# Substitutions in a minibinder against an Inovirus Gp2 family protein

The target is an Inovirus Gp2 family protein from Caulobacteraceae.

Target sequence: MAIKRGARGGARNSASRVSHALSVSQVTNLIAASEFAETIGLPFNRMITVHWQGAGIPLLGMAKATGRFIDLLTRALARHAFKTAWLWVHENGDRKGGHAHILMYVPAQMVSIIGKLQKRWLRTITDSPYQCGVICSRPIGGRLGLEIGNPALHALNLETALGYVLKGADAAAVKSHNLTRVEPGGLIIGKRCGVSQNISPKARKDDKKCLRF

Starting binder sequence: MTKELKKEIKKVLKEMKKYMKENGISEDISLDDLMKKLSDAYDDPDNDNADLIMSFMSVLIALKKEKRK

Computed backbone of the complex, before any changes:
Amino acid sequence: MAIKRGARGGARNSASRVSHALSVSQVTNLIAASEFAETIGLPFNRMITVHWQGAGIPLLGMAKATGRFIDLLTRALARHAFKTAWLWVHENGDRKGGHAHILMYVPAQMVSIIGKLQKRWLRTITDSPYQCGVICSRPIGGRLGLEIGNPALHALNLETALGYVLKGADAAAVKSHNLTRVEPGGLIIGKRCGVSQNISPKARKDDKKCLRF
Amino acid sequence: MTKELKKEIKKVLKEMKKYMKENGISEDISLDDLMKKLSDAYDDPDNDNADLIMSFMSVLIALKKEKRK
Repeated sequence: MAIKRGARGGARNSASRVSHALSVSQVTNLIAASEFAETIGLPFNRMITVHWQGAGIPLLGMAKATGRFIDLLTRALARHAFKTAWLWVHENGDRKGGHAHILMYVPAQMVSIIGKLQKRWLRTITDSPYQCGVICSRPIGGRLGLEIGNPALHALNLETALGYVLKGADAAAVKSHNLTRVEPGGLIIGKRCGVSQNISPKARKDDKKCLRF
Repeated sequence: MTKELKKEIKKVLKEMKKYMKENGISEDISLDDLMKKLSDAYDDPDNDNADLIMSFMSVLIALKKEKRK
């Protein structure tokens, strides 16, 4: 048995850290997580995009930066006794460079507070002055009021937002999930996507084992 | 598709037609080309209409699915 023991950078570190697209299993997990977030009362209602490379974070640092941003946001919600759920995906495009798309549940009363804190969080993460245009945070569905008071329209907007986040999926995933938008996802170093623990595969499996009243 | 949803879709289509006119997008554009333009515009962090664009894409996808039935 030939194992690459002792090689600098170890096969585990280097092999797990490079990808060009979301796989079938990653897309399956992200879709199931989105559905589960709704069942636990934390339906995604915001899209947050952070242009990490534009903010000075190289591809190698993106997974840590995205994790740090979500941790700061989650802690702010927790200080006000709110729970959340989230998923994120990394993409790397020629014009925009490495960036993150985050779908998240944010209580309406926290939106303004989170918006005020985002610049401080970005300065902390990047250890640099805030650069205009590196973050965009929007409600899913927007100014037409489509998701408020109309669950069917919210479901349409969420399906679209998820399709947008998944557009860097590989050909097998596109076919398996009938995805309508496909673009090259680009080179990502490190983790390409993530979900919060409360909507993870383990959480979904544990929910199926729980007695239902 | 419910009657209530069809009514809301009509409102979104009216706004999309206005958006297309204001942005010089031909009504003869193919659905695929329109979706591409909308997605590219959504990616632009300086686009003041990105929230509307998500709804436009949602409605186009929903209408495409309805016609396949």

All structures and binding effects described here are computed predictions, and none has been measured experimentally.

## 1. D48N, D51E and S58G

In the starting binder, which serves as the parent sequence, D48 makes a backbone hydrogen bond with target R143. On helix 3, D51 forms a salt bridge with that arginine, and S58 hydrogen-bonds to target N157 and T160.

The predicted effect is negative. N48 has no stable contact, E51 lies against target P139 and G142 without the salt bridge, and G58 only grazes the target. The lost polar bonds probably account for the decline, and the parent sequence is kept.

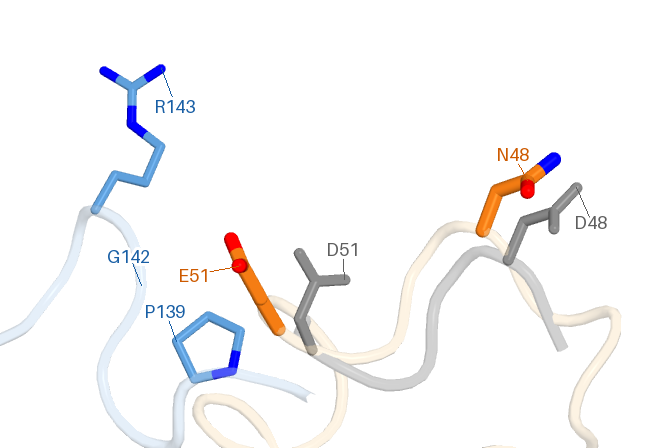
D51E and D48N near target P139, G142 and R143, with old side chains in gray, new ones in orange and target residues in blue. The close-ups each come from a single predicted structure, whose polar contacts are dashed; only those that persist from model to model count as bonds in the text.

## 2. L5A, E8F and D40G

On helix 1, L5 rests against target A152, L153 and L156, and E8 against target L153. D40, on helix 2, has no lasting contact.

This design is predicted to bind more weakly. F8 reaches target L146 and L153, but A5 merely brushes L153. The binder shifts, and its L52 leaves target R143 and L144. Contacts gained by binder D43 and P45 apparently do not offset the lost leucine packing.

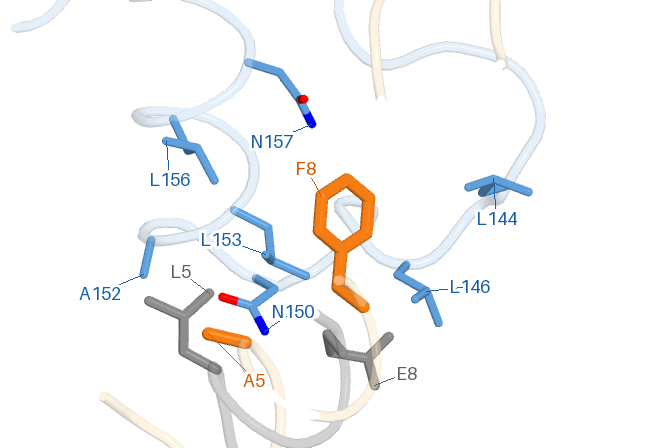
E8F and L5A beside target L146, A152, L153 and L156.

## 3. L52P, S58Y and A62D

All three substitutions fall on helix 3, where L52 contacts target R143 and L144, S58 bonds to target N157 and T160, and A62 meets target L156.

Predicted binding is much weaker, and no reliable bound structure emerges. Proline may disrupt the helix, tyrosine may crowd the serine's site, and aspartate would put a charge beside a leucine. These effects cannot be separated.

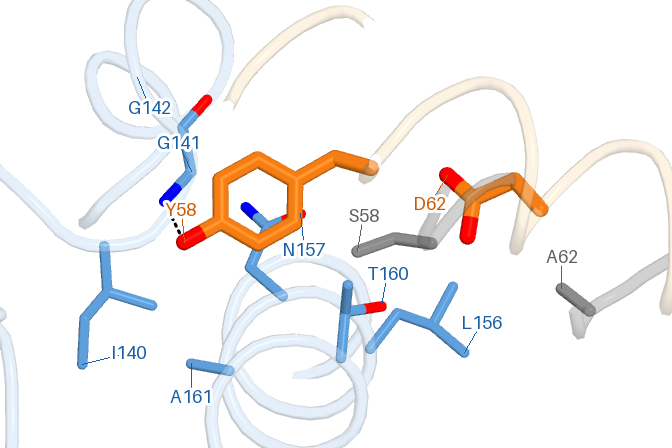
S58Y and A62D with target L156, N157 and T160.

## 4. Y42I, D43N and D51E

On helix 2, Y42 lies against target Y164, while D43 hydrogen-bonds to it and sits near the like charge of target E183. D51 pairs with target R143.

The predicted effect is strongly negative, leaving the binder's position uncertain. Any relief of charge repulsion seems to be outweighed by removing the aromatic ring, altering the salt bridge, or both.

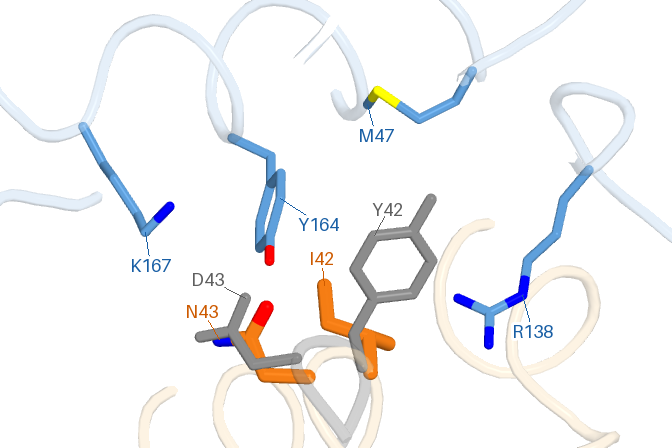
D43N and Y42I, overlaid on the parent's pose, near target M47, R138, Y164 and K167.

## 5. L38M, D51Q and K67E

Neither L38 on helix 2 nor K67 near the C-terminus holds a steady contact, whereas D51 engages both the side chain and backbone of target R143.

Weaker binding is predicted. M38 and E67 remain unengaged, and Q51 hydrogen-bonds to the backbone of target G142 instead of R143. Binder I61 gains contact with target T160, but a neutral amide cannot replace the salt bridge, which is the likeliest cost.

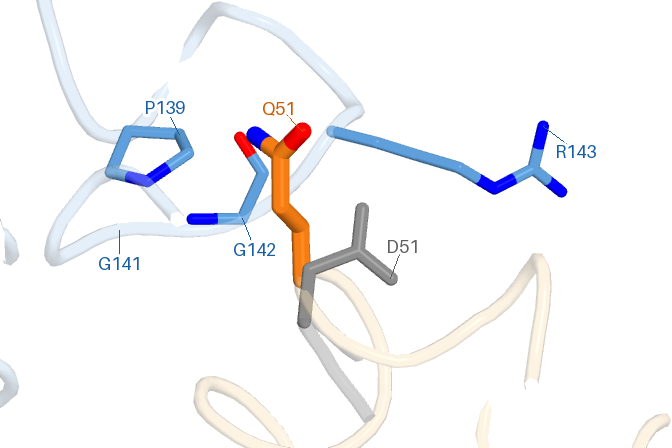
D51Q beside target P139, G141, G142 and R143.

## 6. N47Y, D48W and D51T

In the loop before helix 3, N47 lightly touches target R138 and D48 bonds to target R143, which is also the partner of D51.

The design is predicted to bind far more weakly. With no dependable model of the complex, the explanation is tentative: two acidic groups disappear beside an arginine, and two bulky rings may distort the loop.

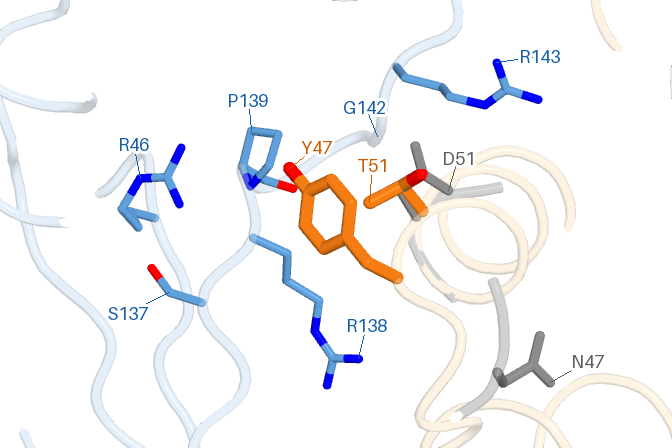
D51T and N47Y near target R138, P139, G142 and R143.

## 7. V12A, M35Q and K36R

V12 on helix 1 sits against target L144. M35 and K36, on helix 2, have no consistent partners on the target.

Here the predicted effect is negative. A12 contacts target L146 instead, Q35 skims target T180, and R36 stays free. Binder I61 gains target T160 while M54 loses target A161. These small exchanges do not clearly explain the result.

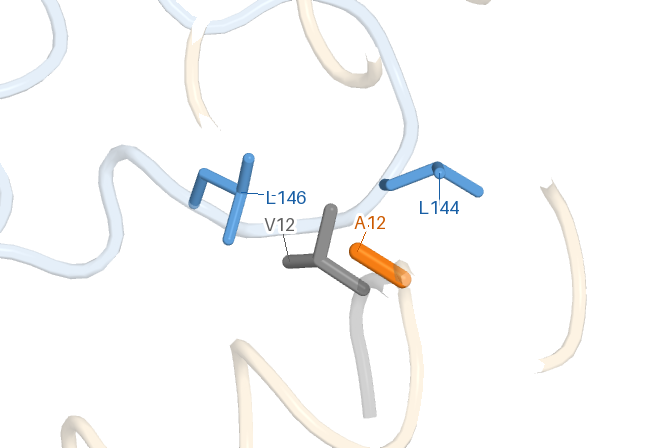
V12A with target L144 and L146.

## 8. L5M, D51Y and S58H

In the parent sequence, L5 covers a nonpolar patch around target L153, D51 pairs with target R143, and S58 bonds to target N157 and T160.

The substitutions have a large negative predicted effect, and the binder cannot be placed with confidence. Exchanging two short polar side chains for rings plausibly breaks their bonds and keeps helix 3 from approaching closely.

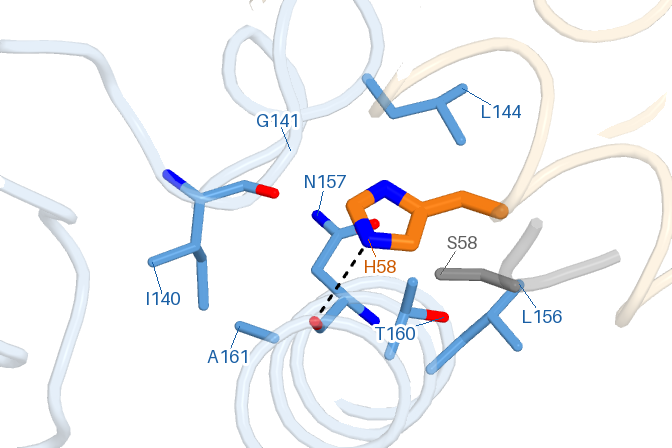
S58H among target I140, G141, L156, N157 and T160.

## 9. E8M, K36R and S55A

E8 touches target L153, and K36 has no stable contact. On helix 3, S55 hydrogen-bonds to the backbone of target G141 and rests against target L144.

This combination is predicted to bind more weakly. M8 and A55 preserve the packing, and R36 finds no partner. Alanine lacks the hydroxyl that bonded to the target backbone, a likely but unisolated cause.

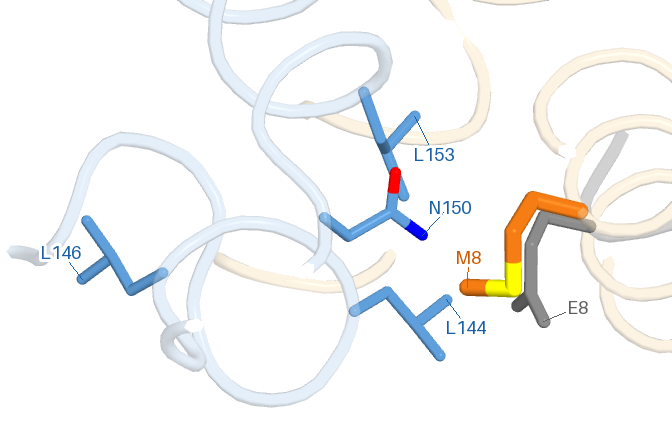
E8M near target L144, L146, N150 and L153.

## 10. L38K, A41L and D51E

L38 and A41 lie on helix 2 without steady target contacts. D51 touches target G142 and forms its salt bridge with target R143.

The predicted effect is strongly positive, and all three substitutions enter the parent sequence. The binder shifts, with K38 hydrogen-bonding to target N157 and the backbone of target I140. E51 now forms a salt bridge with target R138 and a backbone-to-backbone bond with target R143, while L41 only grazes R138. Binder D32 and M35 gain packing contacts, and D43 gives up target Y164, now meeting target T49, H51 and K96.

Lysine's long reach and terminal amine probably help anchor helix 2. D51E also appears in the unfavorable designs 1 and 4, so any benefit from it seems to depend on the accompanying substitutions and the new pose.

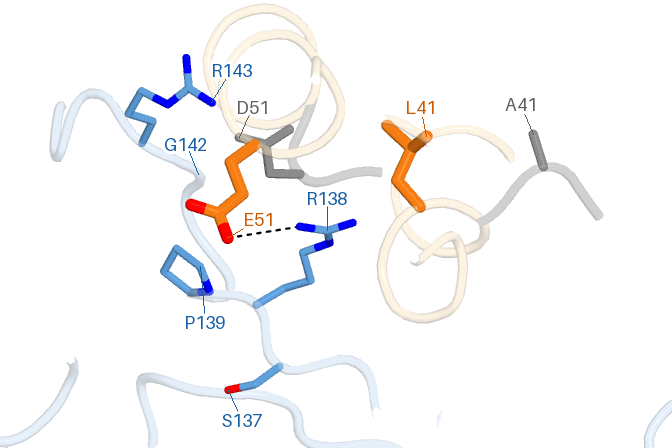
D51E and A41L beside target R138, P139, G142 and R143.

## 11. S39E, D43N and E51Q

In the new parent sequence, S39 touches target Y164 and hydrogen-bonds to target R181. D43 and E51 form salt bridges with target K96 and R138, respectively.

Much weaker binding is predicted, with no trustworthy pose. Converting both acids to amides would remove both salt bridges, and glutamate may be too large for the serine's site despite the nearby arginine.

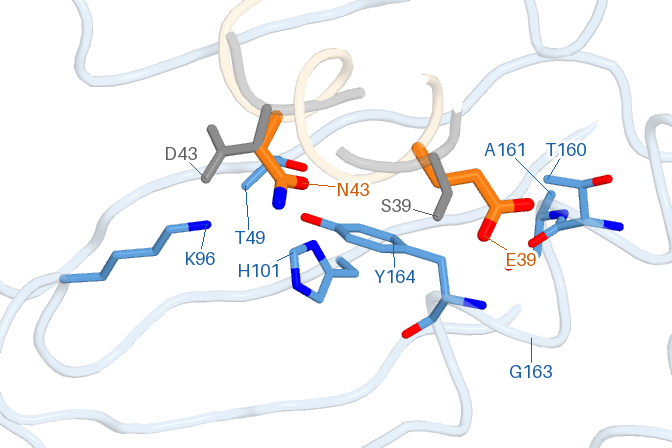
D43N and S39E, overlaid on the parent's pose, near target T49, K96, T160 and Y164.

## 12. K36E, L41M and D43S

K36 lies against target R181 and makes a backbone hydrogen bond with it, despite their like charges. L41 brushes target R138, and D43 bonds to target H51 and K96.

The effect on predicted binding is large and negative, and the new contacts cannot be assigned. Charge reversal beside R181 might have been expected to help. Loss of the D43 carboxylate, shared with design 11, is a plausible reason for the decline.

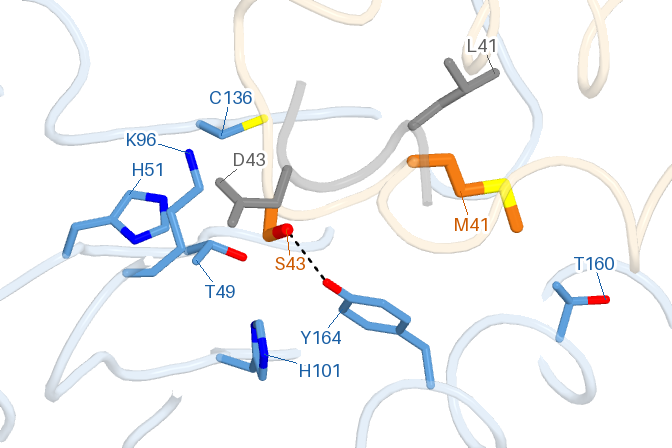
D43S and L41M with target T49, H51, K96 and C136.

## 13. V12S, M35N and P45S

V12 has no steady contact in the current pose. M35 rests on target E159 and T160, and P45, in the loop after helix 2, on target G133 and C136.

This design is predicted to bind more tightly and becomes the parent sequence. S12 touches target L144, N35 hydrogen-bonds to target T160, and S45 keeps target C136. Elsewhere, binder E8 gains a salt bridge with target R143, L41 a backbone hydrogen bond with target R138, and Y42 a hydrogen bond to the backbone of target I140. The added polar bonds probably outweigh some lost packing, although no single substitution can be credited.

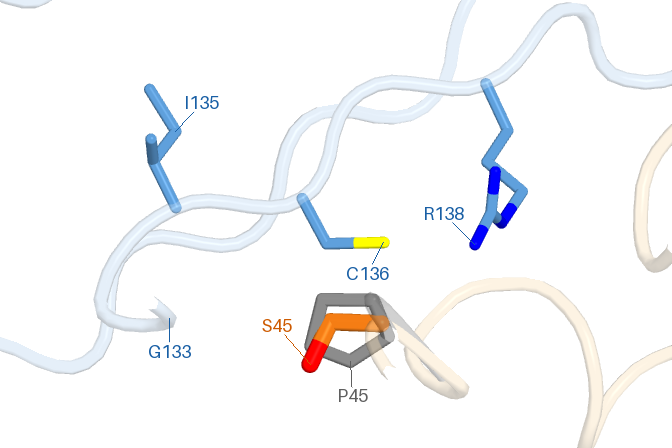
P45S near target G133, I135, C136 and R138.

## 14. E8K, Y42F and L52Q

E8 pairs with target R143, which L52 also touches. Y42 sits among target M47, I140, A161 and Y164 and bonds to the I140 backbone.

The predicted effect is strongly negative. The binder moves, K8 has no stable partner, and Q52 scarcely reaches R143. F42 contacts target T160 and Y164 but makes no hydrogen bond, and binder K36, S45 and F56 lose packing. The missing hydroxyl and the reversed charge may both unseat the binder.

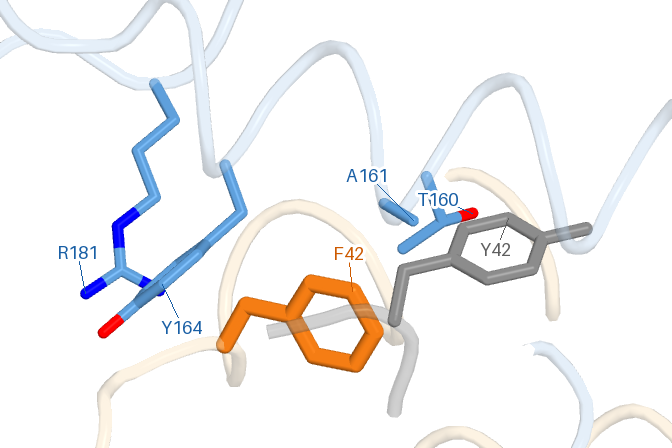
Y42F, with the parent binder overlaid on the new pose, near target T160, A161, Y164 and R181.

## 15. K38H, Y42D and E51K

K38 and Y42 both hydrogen-bond to the backbone of target I140, while E51 pairs with target R138.

The design is predicted to bind much more weakly, and its placement is unresolved. Histidine probably lacks lysine's reach, aspartate would bring charge into a largely nonpolar site, and K51 would face two target arginines.

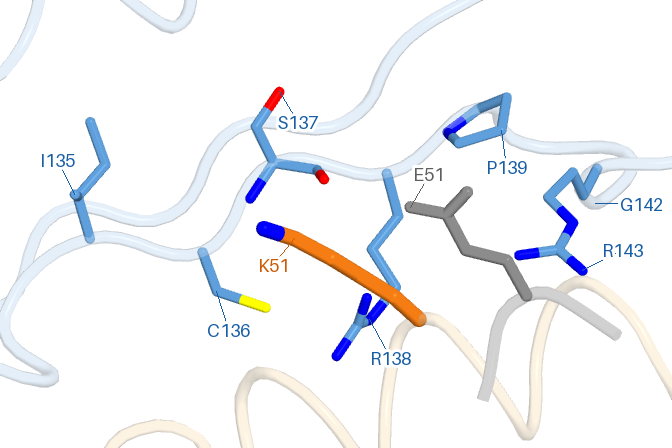
E51K, overlaid on the parent's pose, beside target R138, P139 and R143.

## 16. E8P, K36L and E51Y

E8 and E51 supply the salt bridges to target R143 and R138, respectively, and K36 lies along target R181.

A large negative effect is predicted, without a credible bound arrangement. Both R143 and R138 would lose their acidic partners, and proline may also distort helix 1. The contribution of K36L is unclear.

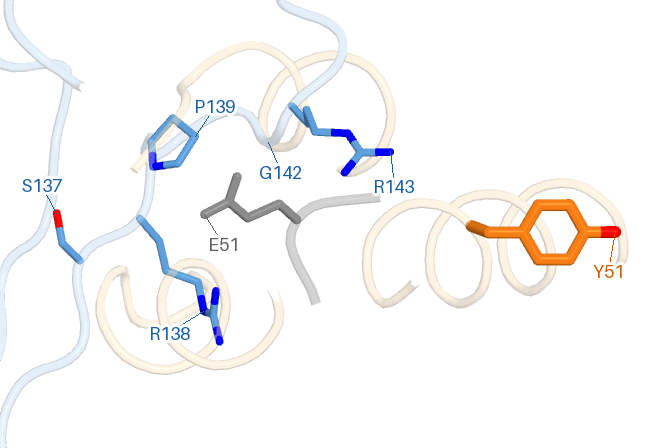
E51Y, superimposed on the parent's pose, with target R138, P139, G142 and R143.

## 17. K36I, E51R and L52F

K36 contacts target R181. On helix 3, E51 lies across target R138, P139 and R143, with neighboring L52 also against R143.

Binding is predicted to be far weaker, and no pose is reliable enough to show new contacts. An arginine at binder position 51 probably turns attraction into repulsion, though the other substitutions may contribute.

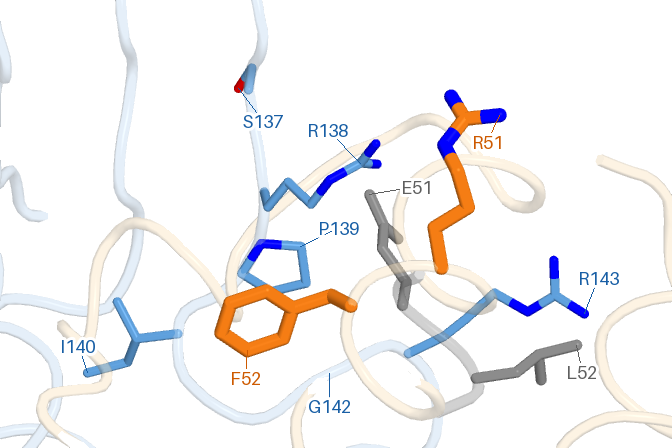
E51R and L52F, overlaid on the parent's pose, near target R138, P139, I140 and R143.

## 18. E51N, L52F and A62R

Along helix 3, E51 pairs with target R138, L52 touches target R143, and A62 makes glancing contact with target L153 and L156.

The predicted effect is strongly negative, and the complex is poorly defined. Asparagine is shorter than glutamate and uncharged, so losing the salt bridge is again a likely factor. The bulkier F52 and R62 may also fit poorly.

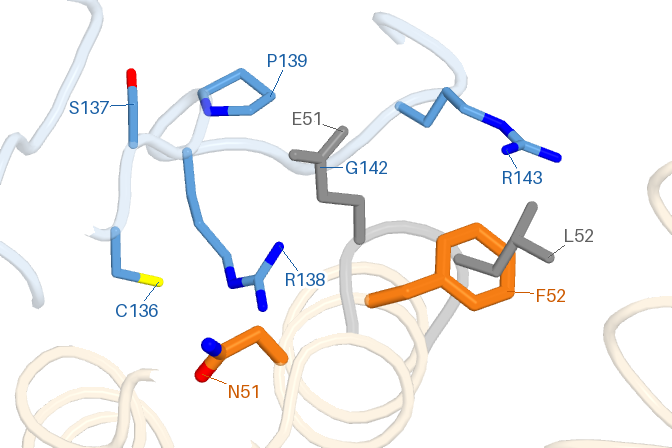
E51N and L52F, superimposed on the parent's pose, beside target R138, P139, G142 and R143.

## Final design and what the predictions favor

Design 13 is the best overall and is predicted to bind much more tightly than the starting binder. It carries V12S, M35N, L38K, A41L, P45S and D51E.

Final binder sequence: MTKELKKEIKKSLKEMKKYMKENGISEDISLDDLNKKKSDLYDDSDNDNAELIMSFMSVLIALKKEKRK

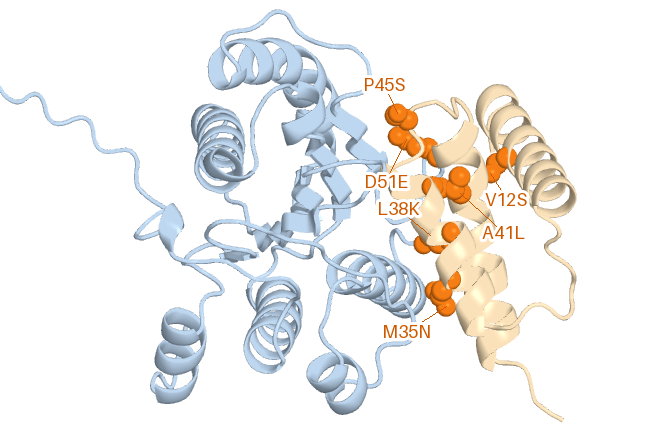
The whole final complex, with the target in pale blue, the binder in pale orange and side chains that differ from the start as orange spheres.

The predictions favor an interface carried mainly by helices 2 and 3, although grouped substitutions make each position's role an inference. On helix 2, they favor a long hydrogen-bond donor at position 38 and a tyrosine at 42, both reaching the backbone of target I140, with the ring filling a largely nonpolar site. Compact polar residues at binder positions 35, 39, 55 and 58 add hydrogen bonds, while M54 and F56 cover target I140, L144 and L146.

Acidic side chains at binder positions 8, 43 and 51 suit target R143, K96 and R138, respectively. Every design lacking an acid at position 51 is predicted to bind more weakly than its parent. The predictions argue against neutralizing or reversing these charges, replacing Y42, putting rings at position 58, or introducing proline into the helices.